The target is a bacterial DNA-binding transcriptional regulator of the PadR family.

Target sequence: MTQIEVILLSLLYDKDYYGYEFETVIEQRNMRGWTDIGFSSIYNSLNKLEKKGYIGSRYEKEYGSPKRKVYFIKEETKVIIRNQIIKMISEYKNDPSEFDIGLLFSYLVTKEEFKKALINHKENLKYRKEFLNKRYDQHPTAKERPHIKALFERPIAFIDTEISWIENFINENF

Starting minibinder: DPSDDRVTALLKRLAARVFTDPDVYAVFELALEDEDDDAAFLIAAEEHARNGGRDEIARELIIEIGEFLGLSESQFAKYL

A model of the two together, with the target as the first chain:
């Protein structure tokens, strides 16, 4: 199950949607400034989910107004998506970062170059933290909704920890 | 409903001006076959913007179709 398929099924869990609404709703959920996938990819995924039998659709039409396709989740699919969400939260994946690779081969650069790169990385982390705090303060309901609050607070906590690690590493090794 | 035929014709005129990626065009055609005019519109408008958004006739068609479909400014203005 792809990430976009999980997102679409999760949105459809509680509410039927017109196909055109998904881009707006997905963009709203991209709370960390992520660029969303284009609408053609969304539409392709909806068609695949319908062909697989996970979702259905119906047309709604009033005279003089455009005909609109409405998607809905099938009841049997609700169990499948709940189990997928539990799996995504429960599992741990070790995904090494580009930073980790850079550290592994840091002996290829001068000590001055390495220290400067670490300072620059720390400044990038500070900028990212400020961006996240701004998005968090602007979010209409995040502080009252535990799952949205967590999506802001968790990466900020990781940034704070990483800044502290870089500072300590510099003090010990430079 | 004769308004359905008009919007389909406008969508085809838009498509003739904006598509450069045949895979994206195939998805547009699928949306037309599904009679999902909102989807067909958004696919074509997205292609216009991806290609730089310089075609003034395509821009005018996007505005006309988007307003006819009753889409909010936030749903299509970013493609202009």

All structures and outcomes here are predicted rather than measured, so real binding may differ.

Problem: What does D36Y do in a loop of the binder?

Solution: Predicted binding is reduced. Binder Asp36 rests against target Tyr43 and Lys69, whereas the variant has no reliable placement. A small acid probably suits the space beside this lysine better than a bulky ring. The starting sequence remains the working design.

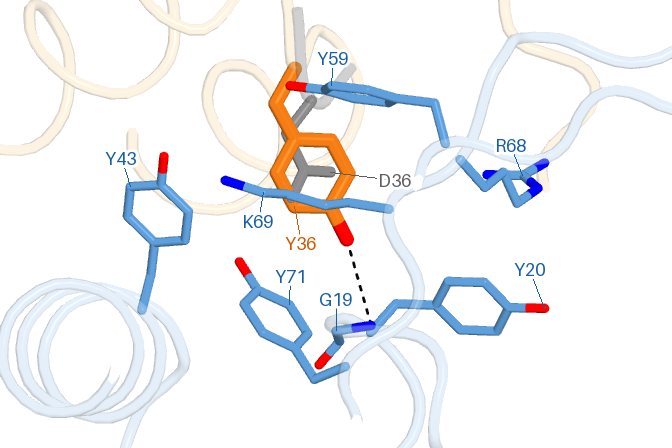
D36Y near target Tyr43, Lys69 and Tyr71, with the old side chain gray, the new one orange and target residues blue. Here and below, any dashes link polar atoms that lie close in one sampled model; a bond that most other predictions lack is treated as absent in the text.

Problem: How does L69R fare in the binder's fourth helix?

Solution: The swap is predicted to be damaging. Binder Leu69 touches target Pro66 and hydrogen-bonds through its backbone to target Arg68. Arginine leaves the binding arrangement uncertain, perhaps because it brings positive charge to an already basic patch. Leucine stays.

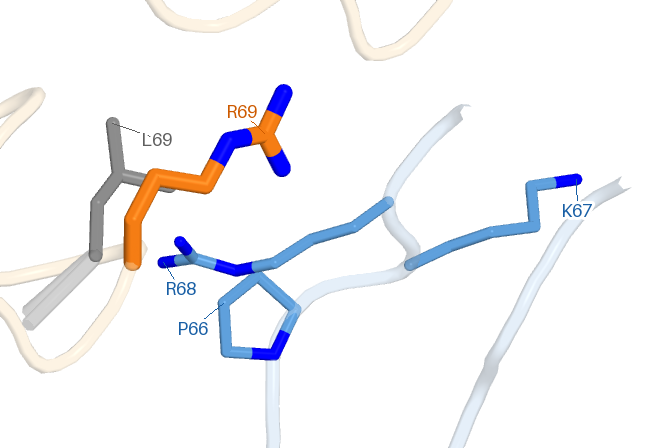
L69R overlaid on the earlier design's pose, beside target Pro66, Lys67 and Arg68.

Problem: What happens when D38N removes a charge from the third helix?

Solution: Predicted binding is greatly reduced, and the swap is dropped. Binder Asp38 lies against target Tyr20 and forms a salt bridge with target Arg68. Asparagine is similar in size, yet the variant cannot be placed confidently, which suggests that the charge matters.

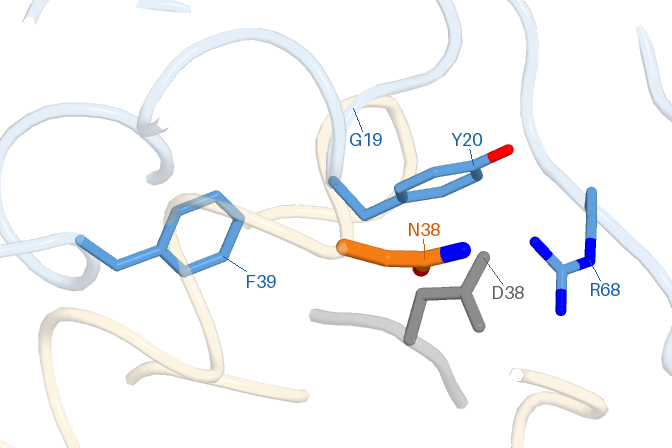
D38N overlaid on the earlier design's pose, near target Tyr20 and Arg68.

Problem: What follows from A39Y, one position along?

Solution: This variant is predicted to be severely damaging and is set aside. Binder Ala39 nestles against target Phe39 and Tyr43. With tyrosine no dependable complex emerges, possibly because its long, rigid ring fits poorly against these aromatics.

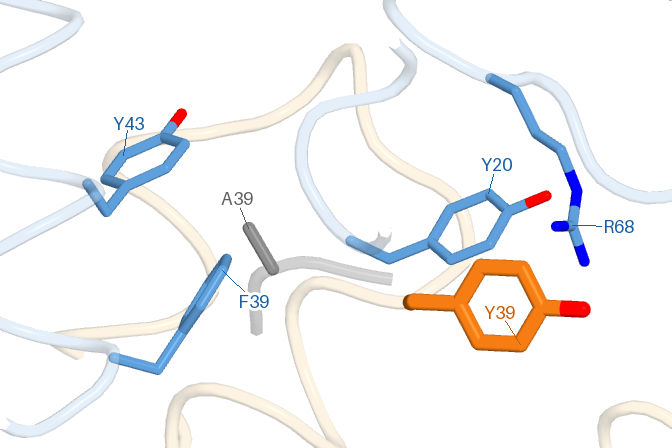
A39Y overlaid on the earlier design's pose, near target Phe39 and Tyr43.

Problem: How does S3D affect the binder's first helix?

Solution: Predicted binding is improved, and S3D enters the working design. Binder Ser3 only grazes target Lys61 and Gly64. The aspartate makes no lasting contact, while binder Asp1 loses its contacts with target Lys61 and Tyr63, including a salt bridge. Extra negative charge near a lysine may help, but the contacts do not explain the gain.

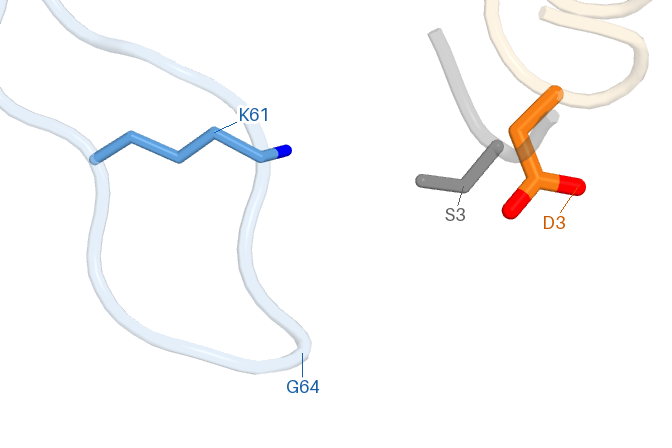
S3D beside target Lys61 and Gly64.

Problem: What if E46R reverses a charge in the third helix?

Solution: Predicted binding is sharply reduced, so glutamate stays. Although close to the like charge of target Glu23, binder Glu46 hydrogen-bonds to the backbone of target Phe39 and Ser40 and to the Ser40 side chain. The arginine variant lacks a convincing placement, probably because this site needs a hydrogen-bond acceptor.

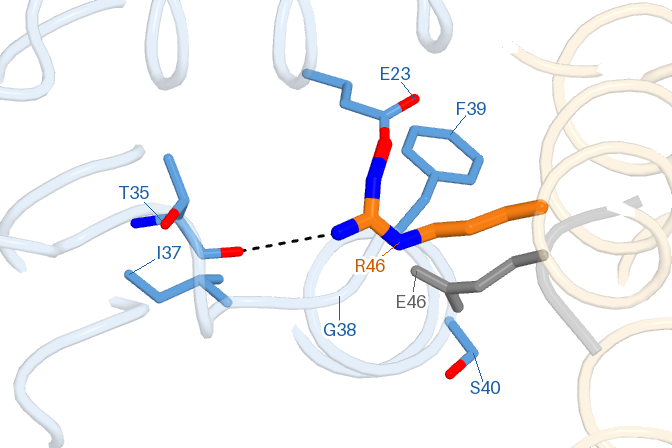
E46R with target Glu23, Gly38, Phe39 and Ser40.

Problem: What does A39L do in the same helix?

Solution: The swap is predicted to be advantageous and is carried forward. Leucine keeps alanine's contacts with target Phe39 and Tyr43 and also reaches target Gly19. Elsewhere, binder Asp3 gains contacts with target Gly64 and Ser65, binder Ile43 leaves target Tyr43, and binder Glu46 parts from target Glu23 and Gly38. Given the tyrosine result, the site seems to accept added bulk if it is flexible and aliphatic.

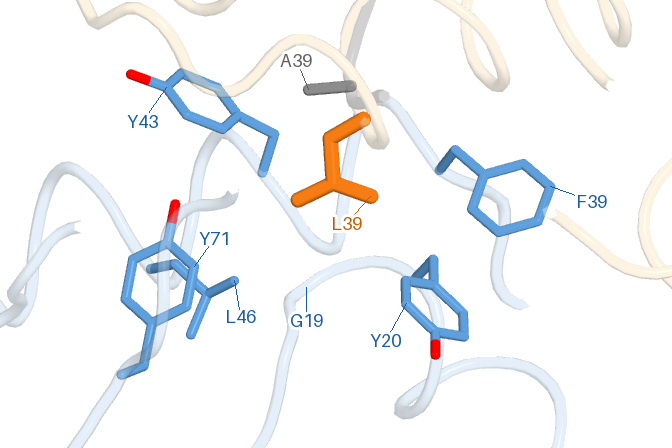
A39L among target Gly19, Phe39 and Tyr43.

Problem: What happens when L42G removes a side chain from the third helix?

Solution: Predicted binding is improved, and L42G joins S3D+A39L in the working design. Binder Leu42 presses against target Tyr20 and Phe39, which glycine hardly reaches. However, binder Leu30, Leu39 and Phe41 gain contacts with target Tyr43, Ile42 and Tyr20, respectively. Glycine usually destabilizes a helix, but here the freed space may let its neighbours settle closer.

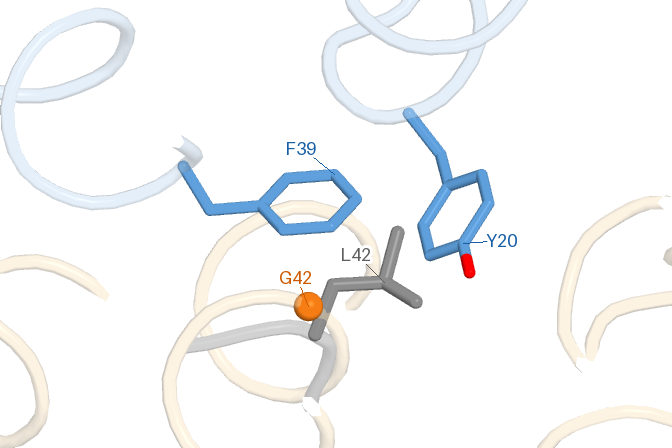
L42G beside target Tyr20 and Phe39.

Problem: How does A31V fare in the second helix?

Solution: It is predicted to be highly damaging, and alanine is retained. Binder Ala31 sits against target Tyr43, while the valine variant finds no well-defined position. A branched side chain may crowd this ring, and valine is also less suited to helices.

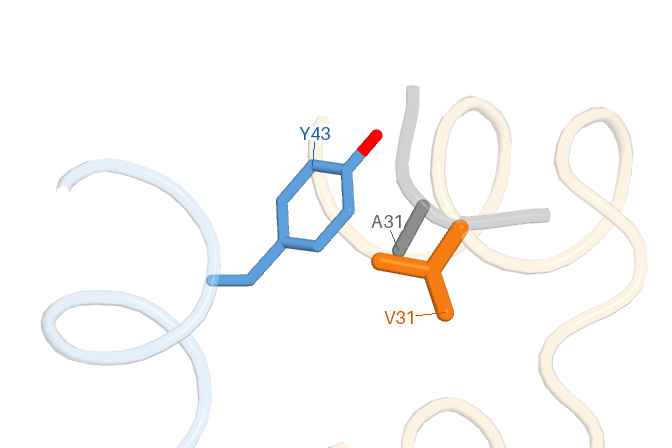
A31V next to target Tyr43.

Problem: What is the effect of F68V in the fourth helix?

Solution: Predicted binding is essentially unchanged. Both binder Phe68 and the smaller valine touch target Pro66, so this contact apparently needs no aromatic ring. The working design keeps phenylalanine.

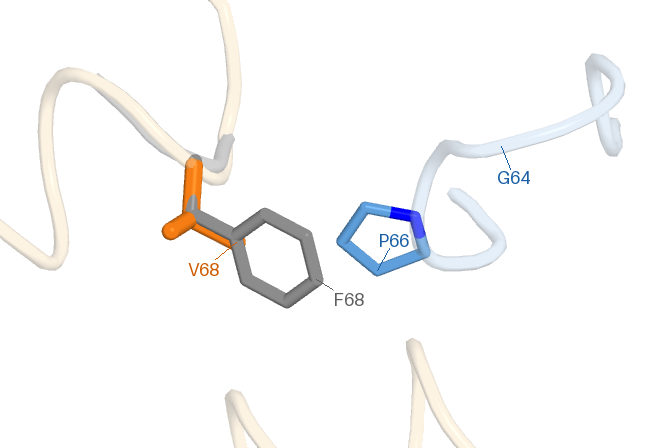
F68V near target Gly64 and Pro66.

Problem: What about F41I in the third helix?

Solution: The swap is predicted to be tolerated, but is not adopted. Isoleucine meets target Tyr20 as phenylalanine does. Binder Asp38 gains a hydrogen bond to the backbone of that tyrosine, while binder Asp34 loses its salt bridge with target Lys69. These and other shifts may offset one another.

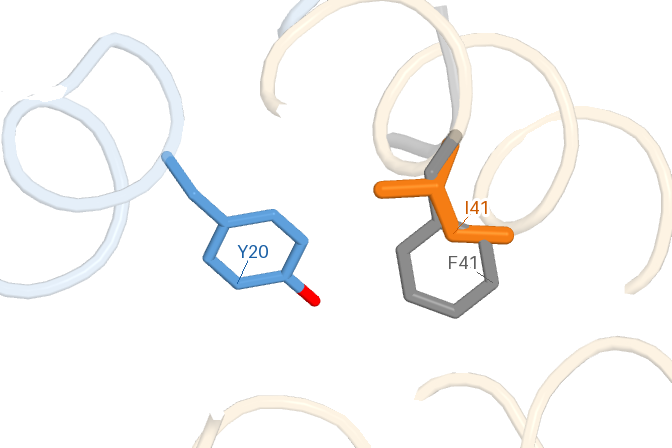
F41I beside target Tyr20.

Problem: What comes of lengthening a second-helix side chain with V27L?

Solution: Predicted binding stays about the same, and valine remains. Binder Val27 contacts target Ser40, Tyr43 and Asn44, while leucine keeps only the serine and asparagine. Binder Asp34 loses contacts with target Tyr43 and Lys69 but also escapes the like charge of target Glu50, perhaps an even trade.

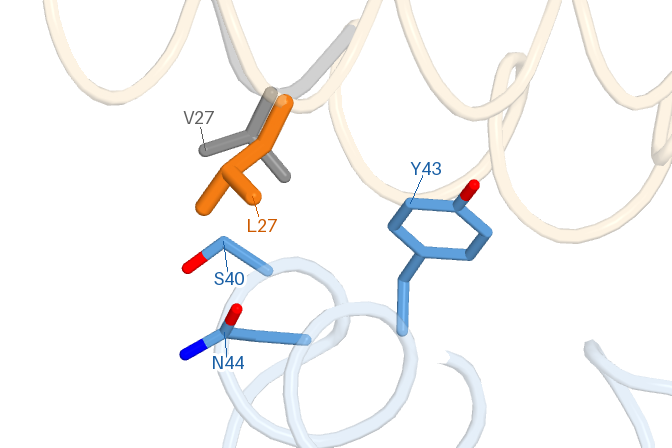
V27L with target Ser40, Tyr43 and Asn44.

Problem: What does D1W do at the binder's amino terminus?

Solution: Predicted binding is reduced, so aspartate is kept. In the working design, binder Asp1 again forms a salt bridge with target Lys61. Tryptophan leans on that lysine instead, which probably fails to repay the lost charge pairing.

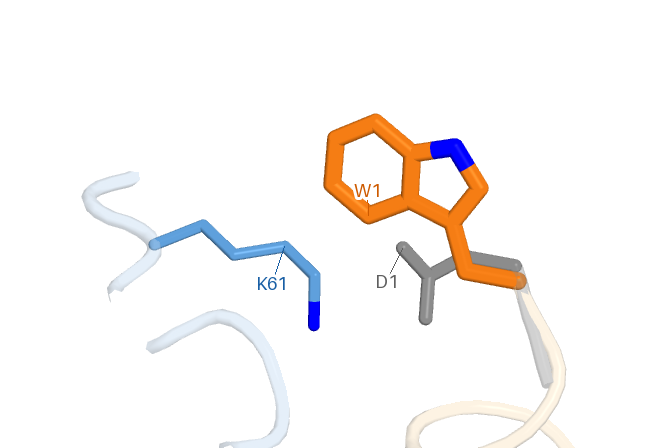
D1W next to target Lys61.

Problem: How does E35D fare in the loop after the second helix?

Solution: This variant leaves predicted binding about level and is not taken forward. Like binder Glu35, aspartate touches target Tyr59 and forms a salt bridge with target Lys67. Either length of acid appears to serve.

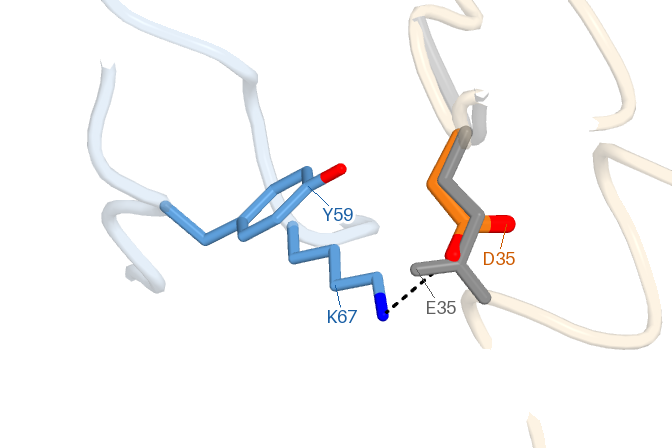
E35D with target Tyr59 and Lys67.

Problem: What if L30V shortens a side chain in the second helix?

Solution: The change is predicted to be tolerated, with no clear gain, so leucine stays. Binder Leu30 touches target Tyr43 and hydrogen-bonds to it through its backbone. Valine loses that bond but preserves the packing, which seems sufficient.

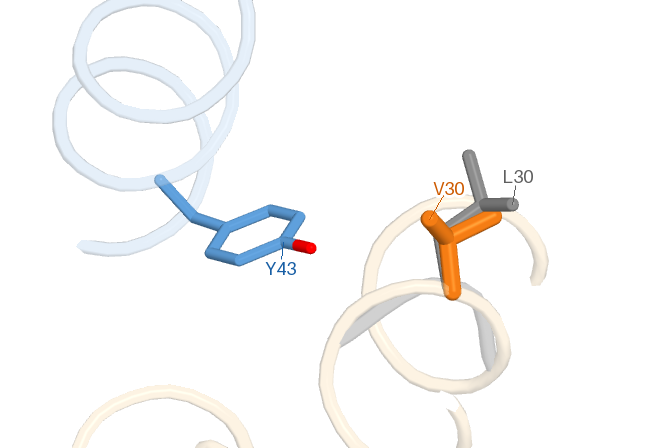
L30V beside target Tyr43.

Problem: What does adding a hydroxyl with F76Y do in the fifth helix?

Solution: Predicted binding is effectively unchanged, as is the working design. Both binder Phe76 and its replacement merely brush target Tyr20, so the position probably contributes little directly.

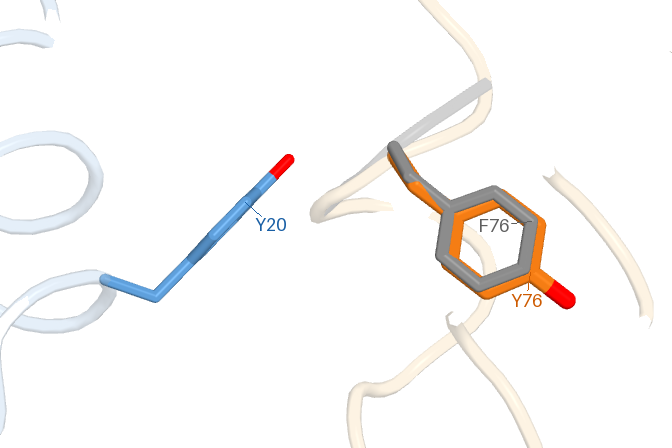
F76Y near target Tyr20.

Problem: What does removing a hydroxyl with Y79F do in that helix?

Solution: The swap is predicted to be neutral and is not kept. Binder Tyr79 hydrogen-bonds to target Glu23 and rests on target Phe39. Phenylalanine retains only the ring contact, suggesting that the hydrogen bond is dispensable.

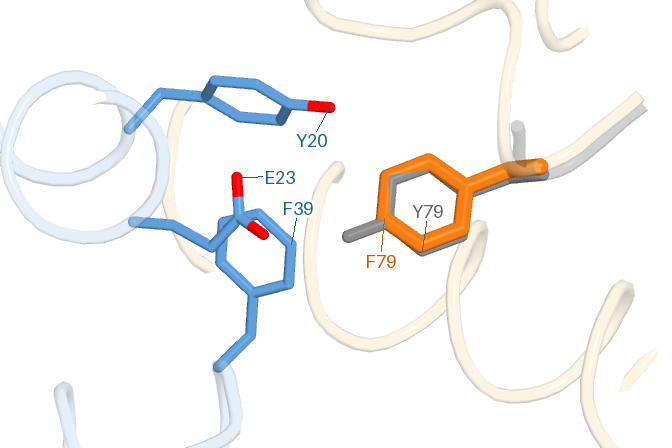
Y79F with target Tyr20, Glu23 and Phe39.

The best design overall is S3D+A39L+L42G, with a confidently modelled interface and predicted binding greatly improved over the start.

Final sequence: DPDDDRVTALLKRLAARVFTDPDVYAVFELALEDEDDDLAFGIAAEEHARNGGRDEIARELIIEIGEFLGLSESQFAKYL

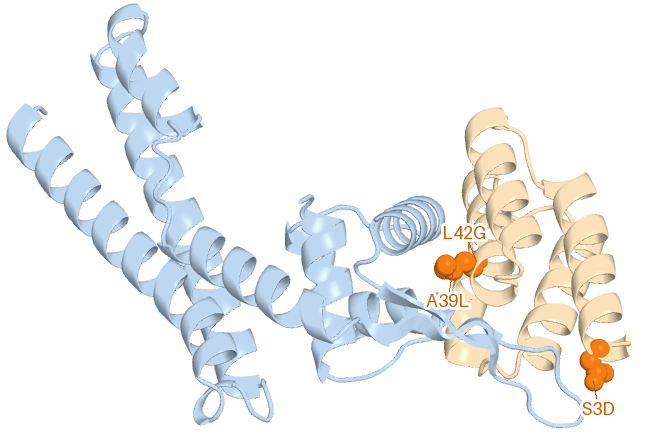
The whole final complex, with the target pale blue, the binder pale orange and the side chains changed by S3D+A39L+L42G as orange spheres.

The predictions favor a binder that fits closely against target Tyr20, Phe39 and Tyr43. On the binder, that means a small alanine at 31, an aliphatic leucine at 39 and glycine in preference to leucine at 42. Binder positions 27, 30, 41, 68, 76 and 79 are more forgiving, each accepting the hydrophobic or aromatic alternative tried.

Around this core, the predictions favor acids. Binder Asp1, Asp3 and Asp4 pair with target Lys61, either acid at binder position 35 with target Lys67, and binder Asp38 with target Arg68. Binder Asp36 lies beside target Lys69, and binder Glu46 accepts a hydrogen bond from the backbone of target Phe39. The changes to avoid are giving up the acids at binder positions 1, 36, 38 and 46, placing arginine at 69, and crowding the target's aromatic rings with valine at 31 or tyrosine at 39.